# Fitting a nanobody to a helical face of a DUF86 protein

How does a binder grip a surface that is partly greasy and partly charged? The target, a DUF86 domain-containing protein from Mycolicibacterium, offers helices and adjoining loops where leucine, isoleucine and valine lie among histidines, acids and a lysine. A nanobody must cover the hydrocarbon without stranding polar groups that give up their water.

Every structure and outcome here is a computational prediction, with no experimental measurement behind it.

Target sequence: MGLNSVQRERICGHLEFGVSRLRDLKASDVPSRAALENVDVLDAVLMKLQGAGESLHGVERAVNPKRKEDSKDPHYLDVRYPSEHWKGARHLRNIISHGYVTVDNDIVWDVIQNHVDGLIADMIAVIRDLSP

Starting nanobody: QVQLVESGGGLVQPGGSLRLSCAASGFPIRLYNMYWVRQAPGKGPEWLSHMNAVTGELKYTDSVKGRFTISRDNAKNTLYLQMNSLKPDDTAVYYCVASYYWQPDVDYWGQGTQVTVSS

Folding the sequences together gives this model.
């Protein structure tokens, strides 16, 4: 069940990209829930959240390149690095990426306020565990 | 602490209507996927209706589509199920179920309310 060095590097690369997107989101310092009513602000936030969720899917493909996006097999991260943040981040990315659905701004605000910091911390913990 | 309490069940004749309520405490229902589930005697649970927290989308199983309406009042922190054109086959215990949008595989259940449709 061990990862080879190429897989470890690819996993870390995906997670570093995700962390970068989430740090950019924090640096944008969205001032209030009401700021999300500006479509340009909202779209920028959603793009960064989507990028973070994409990084989690990238980890799974680095572990198993044949994994299909709709697979019901257990996720590597859920098994090896349990976190309260993986499922929510992947779920949100799936909603954003599947198109015409509108994401509730109250939910977007709650993610910013309550889940971004923990998601970053858990991604960094995986990077550190996989880096020699 | 997450708590869900259903009410509004009872005995009703076929063709009648009932409105079920689910009062939530300890969390804002706006941030939760909300469901109505029923369990008829001798049957497994049937997931009737779903309100998606992230998108606001409403979904219904075919057996209740057009007859049942899920709704919520965020100010009262209460979920509703309006049940119209009730049939004997709708007889069941009805449960309110909640799942936090960020941890969607963890479900919280109420104690249920009995609905009996009989002439």

Numbering runs sequentially along each chain, without an antibody scheme. Swaps are always in the nanobody, and target residues are marked as such. Each mutant is built on, and compared with, the best design so far, called the working design.

## 1. V54W and T55S

In CDR2, V54 packs against target I95, V103 and I107, and its backbone hydrogen-bonds to that of target D104. T55 touches target I95 and V101. What if the first grows and the second shrinks?

Result: Predicted binding is about the same, so the working design stays. W54 keeps the backbone bond, trades target V103 for L92 and H91, and hydrogen-bonds to that histidine. S55 only grazes target T102. Gains and losses may cancel.

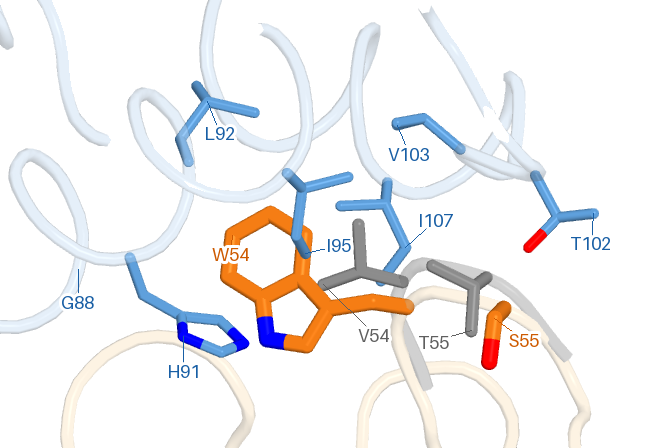
V54W and T55S near target H91, L92 and I95, with old side chains gray, new ones orange and target residues blue. The close-ups each come from a single predicted structure, whose polar contacts are dashed; the text goes by what most predictions agree on, which may be fewer bonds.

## 2. L31D and W102Y

L31, in CDR1, rests on target D110. W102, in CDR3, lies against target H85, G88, A89, V111 and H115, hydrogen-bonding to H85 and, backbone to backbone, to G88. How do aspartate and tyrosine compare?

Result: The mutant is predicted to bind far more weakly and is dropped. It has no reliable pose, so explanations are tentative: D31 would put acid beside acid, and tyrosine covers less surface than tryptophan.

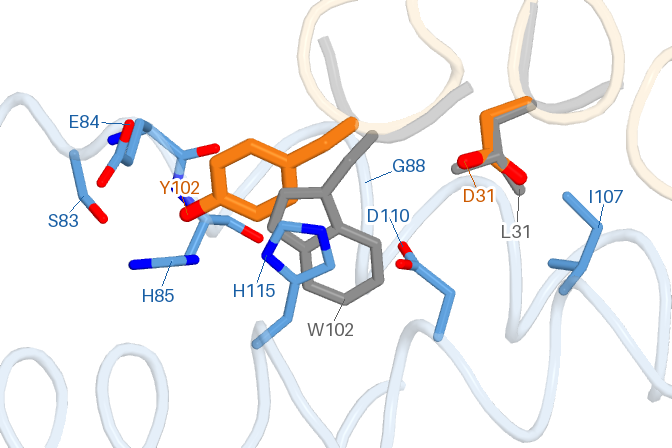
W102Y and L31D laid onto the earlier design's pose, near target H85, G88 and D110.

## 3. V54I and W102F

V54 sits by target I95, and W102 spans target H85 to H115. Can isoleucine and phenylalanine do those jobs?

Result: Far weaker binding is predicted, with no trustworthy pose, and neither swap is kept. Phenylalanine lacks both the breadth of tryptophan and its ring NH, a plausible cause, though this pair alone cannot assign blame.

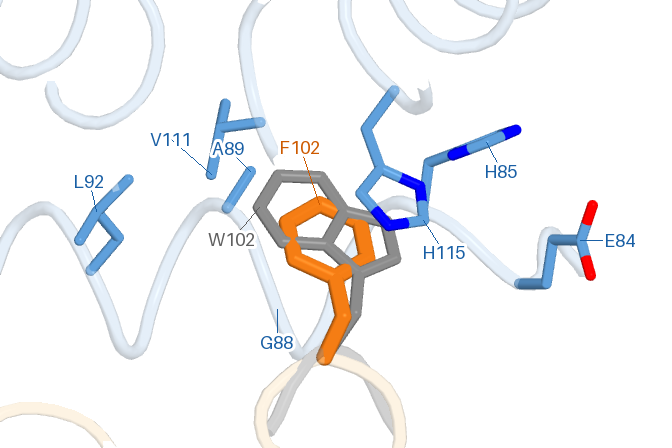
W102F among target H85, G88, A89, V111 and H115.

## 4. V54T, T55N, Y100L and Q103L

V54 and T55 share target I95. In CDR3, Y100 hydrogen-bonds to target D110 and H115, while Q103 brushes target E84. What happens when CDR2 becomes more polar and CDR3 greasier?

Result: This mutant is predicted to bind much more weakly and is discarded, its placement uncertain. Polar groups would face hydrocarbon and L100 would lack the tyrosine's hydroxyl, but the effects cannot be separated.

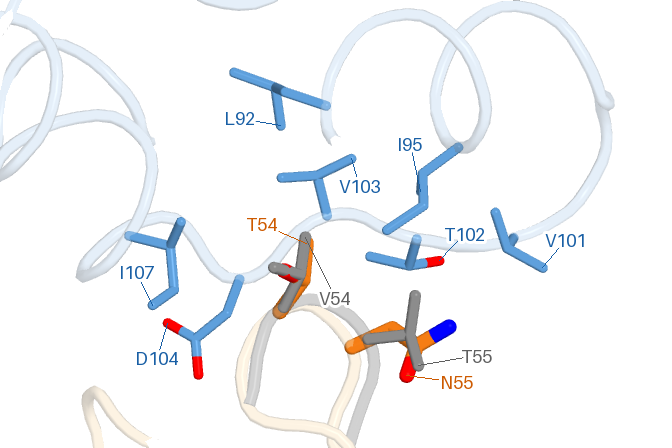
V54T and T55N laid onto the earlier design's pose, near target I95, V101 and V103.

## 5. R30H, A53M, Y100Q and W102H

R30 forms a salt bridge with target D106, and A53 skims target D104 and I107. Y100 and W102 both contact target H115. What follows from changing all three loops?

Result: Again the prediction is for much weaker binding without a dependable pose, and the working design stands. Losing the tryptophan is a recurring suspect, although any of these swaps could contribute.

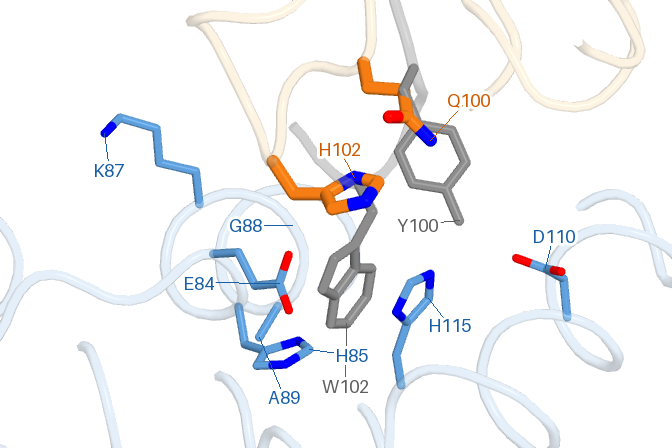
W102H and Y100Q laid onto the earlier design's pose, near target H85, D110 and H115.

## 6. V54L and Y101F

V54 holds the backbone bond to target D104. Y101 packs on target I107, D110 and V111, hydrogen-bonding to D110 and the V111 backbone. What do a longer side chain and a missing hydroxyl do?

Result: The pair is predicted to bind more weakly and is set aside. F101 keeps the packing but loses the hydrogen bonds. L54 reaches target H91 while losing V103 and the backbone bond. Nanobody L31 picks up target D106, which apparently does not compensate.

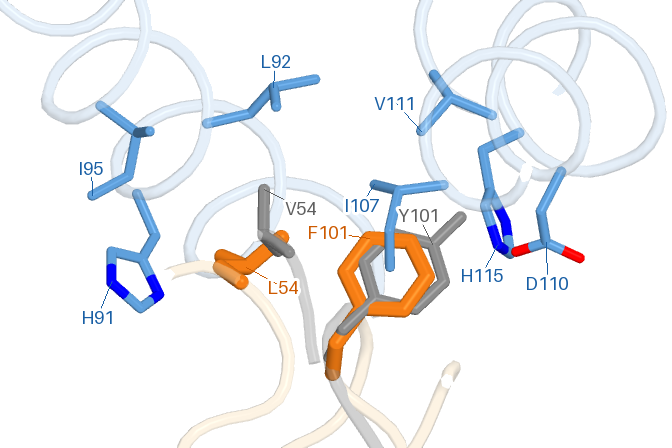
V54L and Y101F near target H91, I95, D110 and V111.

## 7. R30S and V54L

R30 pairs with target D106, and V54 nestles against target I95, V103 and I107. How does leucine fare with serine as its partner swap?

Result: Weaker binding is predicted, and nothing carries forward. S30 scarcely reaches the target, and L54 again lacks the backbone bond. Leucine's shape may displace the loop, though it is never tested alone.

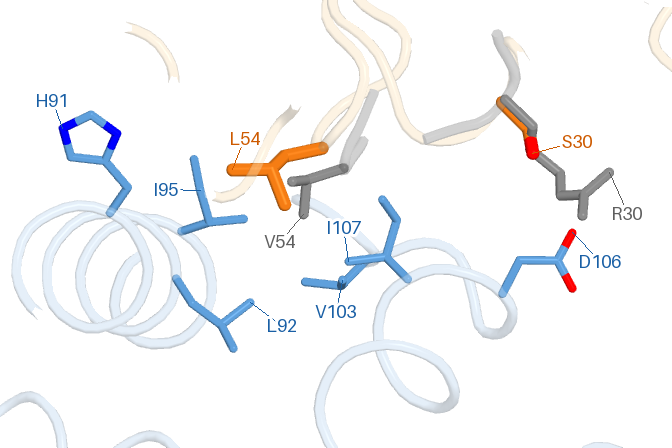
V54L and R30S near target I95, V103 and D106.

## 8. R30Y and V106E

R30 both packs on target D106 and balances its charge. Nanobody V106 has no steady target contact. What do a ring and an acid bring?

Result: The mutant is predicted to bind more tightly and becomes the working design. Y30 packs on target D106 without a salt bridge, E106 makes no lasting contact, and Y100 loses its bond to target D110. These contacts do not explain the gain, but they suggest the bridge is dispensable.

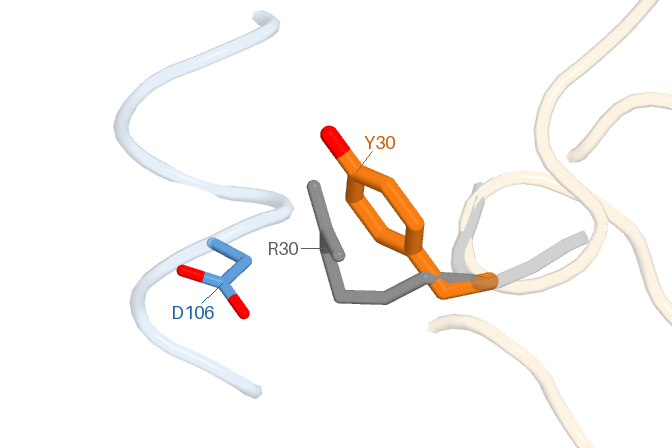
R30Y beside target D106.

## 9. G56R and Q103D

G56 makes no steady contact. Q103 now rests on target E84 and hydrogen-bonds to its backbone. What does adding a charge at each position do?

Result: Tighter binding is predicted, and both swaps join the working design. R56 forms a salt bridge with target D104. D103 bridges to target K87, as does nanobody D105 once more. Matching charges at the site's edges probably helps, though neither swap can claim sole credit.

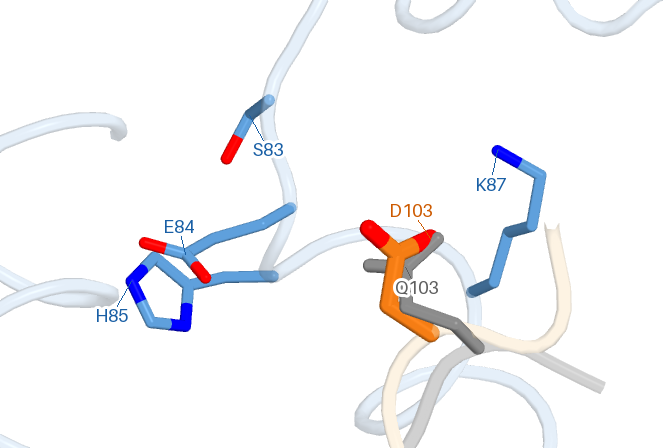
Q103D near target E84 and K87.

## 10. V54I and E57T

V54 still lies on target I95, V103 and I107, while E57 has no lasting contact. Does an extra methyl group, alongside a lost charge, matter?

Result: Predicted binding hardly moves, so the working design is unchanged. I54 keeps the backbone bond and target I95 and V103, though not I107; T57 stays uninvolved. Isoleucine seems tolerated, pointing suspicion in mutant 3 toward W102F.

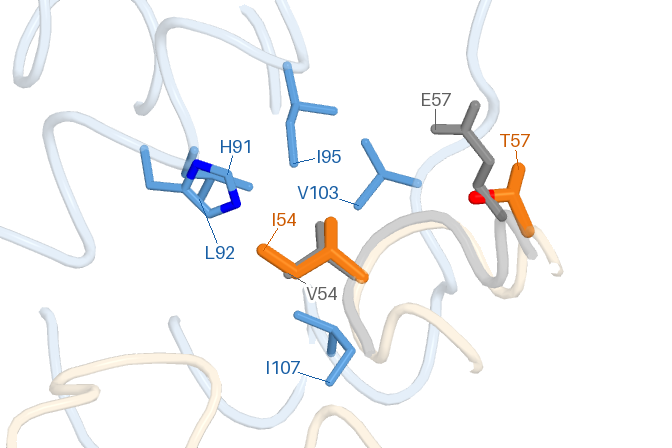
V54I and E57T, with target I95, V103 and I107.

## 11. V54I and S99E

S99, in CDR3, makes no steady target contact. What if it becomes glutamate while V54, on target I95 and its neighbors, becomes isoleucine?

Result: The mutant is predicted to bind about as tightly and is not adopted. I54 reproduces valine's contacts, and E99 adds none. Branching at the beta carbon, as valine does, may help isoleucine fit.

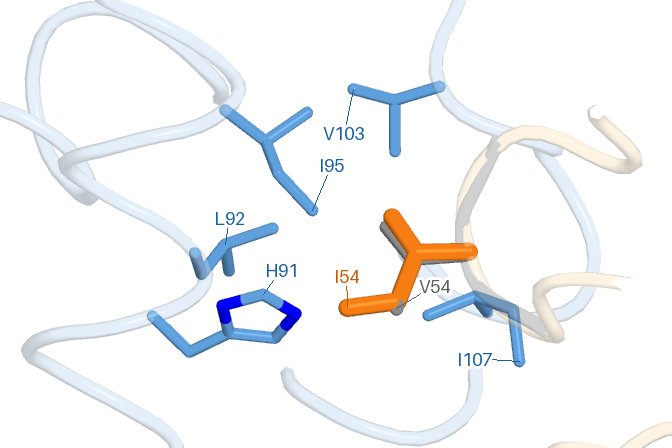
V54I among target L92, I95, V103 and I107.

## 12. Y30N and D103S

Y30 leans on target D106, while D103 touches target E84 and pairs with K87. Can small polar residues substitute?

Result: They are predicted to bind more weakly and are not kept. N30 hydrogen-bonds to target D106 and Y100 regains its bond to target D110, but S103 disengages and nanobody P104 leaves target K87. Lost packing and charge pairing may outweigh the new bonds.

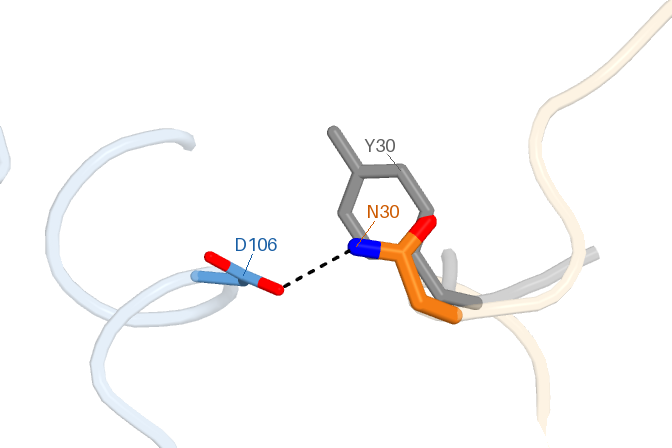
Y30N beside target D106.

## 13. N52D, V54I, S99E and D107F

Of these nanobody residues, only V54 steadily touches the target, at I95, V103, I107 and the D104 backbone. What do the four swaps do together?

Result: This mutant is predicted to bind more tightly and takes over as the working design. I54 exchanges target I107 for L92 and keeps the backbone bond; the others make no steady contact. Since V54I with S99E was neutral, the difference presumably involves N52D, D107F or both, perhaps through loop shape. The contacts cannot settle it.

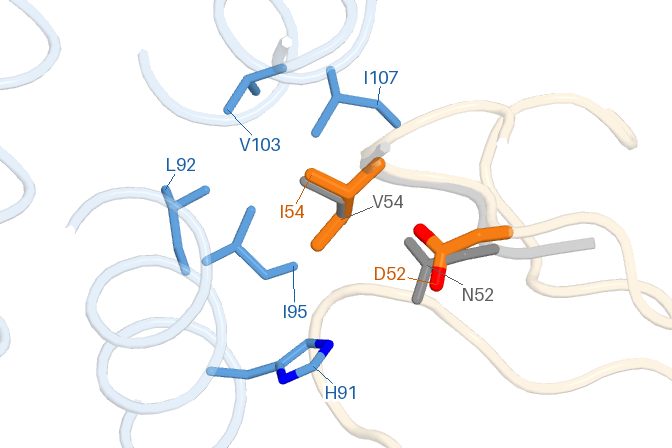
V54I and N52D, with target L92, I95 and V103.

## 14. R56N and W102S

R56 pairs with target D104, and W102 covers target G88 and A89. What happens with smaller, neutral side chains at both?

Result: Predicted binding is far weaker, no convincing pose emerges, and the swaps are dropped. Asparagine cannot form the salt bridge, and serine would leave the tryptophan's space largely empty.

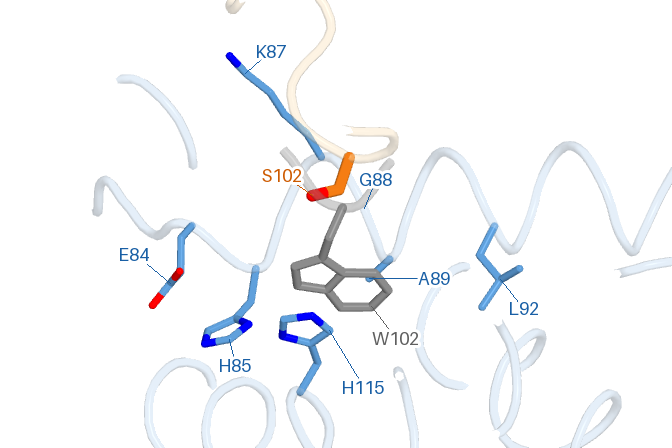
W102S laid onto the earlier design's pose, near target H85, G88 and A89.

## 15. W102Y and D103K

W102 retains its seat between target H85 and H115, while D103 now only brushes target E84 and K87. How does tyrosine do beside a reversed charge?

Result: The mutant is predicted to bind more weakly, leaving the working design in place. Y102 preserves the hydrogen bonds and touches target L92, but loses A89 and V111. K103 bridges to target E84. Tyrosine may mimic tryptophan's bonding without matching its fit.

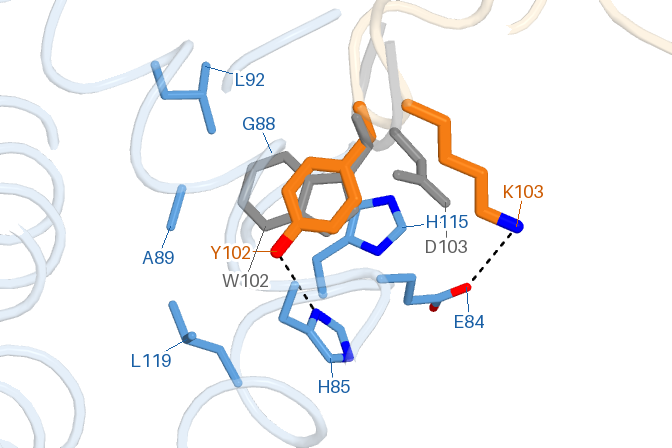
W102Y and D103K near target E84, H85 and G88.

## 16. I54V and Y101R

I54 contacts target L92, I95 and V103. Y101 packs on target I107 and V111 and hydrogen-bonds to D110. What do valine and a positive charge offer?

Result: Much weaker binding is predicted, with no credible pose, so neither is retained. Valine served in earlier designs, making arginine the likelier cause. It could pair with target D110, but would bring charge against hydrocarbon.

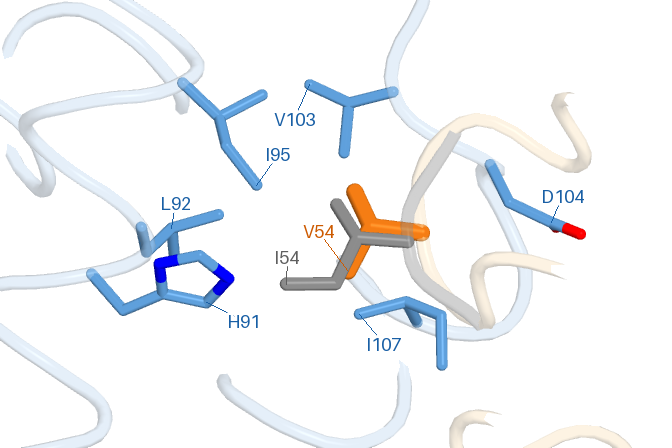
I54V laid onto the earlier design's pose, near target L92, I95 and V103.

## 17. Y30R, I54V, T55Y and Y101W

Y30 touches target D106, I54 and T55 share target I95, and Y101 lies on target I107, D110 and V111. What about restoring two starting residues and enlarging two others?

Result: The combination is predicted to bind more weakly and is passed over. R30 regains its salt bridge, and W101 keeps the bond to target D110 while reaching H91, L92 and I95. However, V54 lacks the backbone bond and Y55 loses target V101. The larger rings may crowd CDR2.

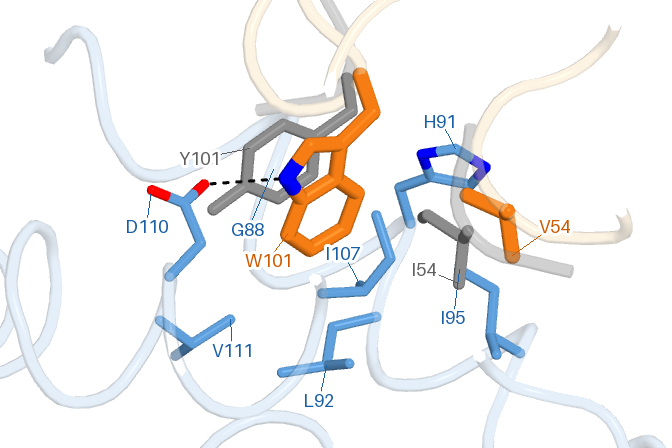
Y101W and I54V near target H91, L92, I95 and D110.

## 18. A53W and D103Y

A53 only skims target D104 and I107, as D103 does target E84 and K87. What do large rings make of these light contacts?

Result: The mutant is predicted to bind far more weakly and is not taken forward. W53 packs on target H91, I95 and I107, and Y103 on target E84. Yet I54 loses its backbone bond and R56 its packing, both with target D104. The tryptophan plausibly pries CDR2 away.

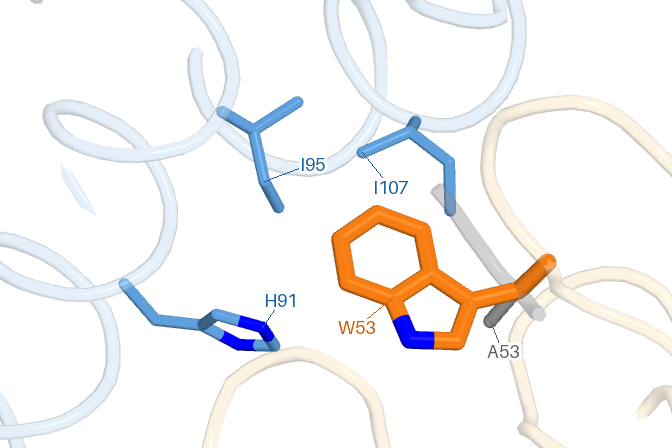
A53W against target H91, I95 and I107.

## What this target asks of a binder

The best design is mutant 13, predicted to bind far more tightly than the start, with a confidently modelled interface. It carries R30Y, N52D, V54I, G56R, S99E, Q103D, V106E and D107F.

Final nanobody: QVQLVESGGGLVQPGGSLRLSCAASGFPIYLYNMYWVRQAPGKGPEWLSHMDAITRELKYTDSVKGRFTISRDNAKNTLYLQMNSLKPDDTAVYYCVAEYYWDPDEFYWGQGTQVTVSS

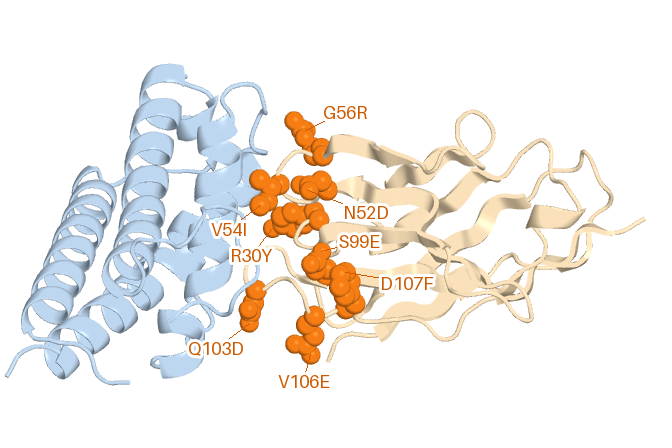
The final complex, with the target pale blue, the nanobody pale orange and side chains that differ from the start as orange spheres.

The predictions favor an aromatic core in CDR3. W102 lies over target G88 and A89 and hydrogen-bonds to H85, Y101 combines packing with a bond to target D110, and Y100 bonds to target H115. Every mutant replacing one of them is predicted to bind more weakly, though each also carries other swaps.

In CDR2, they favor isoleucine or valine at 54, with T55 beside it, covering target I95 and its greasy neighbors while preserving the backbone bond to target D104. At the edges, the favored design has arginine at 56 for target D104, aspartate at 103 near target K87, and Y30 and L31 resting on target D106 and D110.

The models argue against shrinking W102, putting charge at 101, placing leucine at 54 or adding bulk at 53. Above all, they disfavor new contacts won at the cost of the backbone pairing with target D104.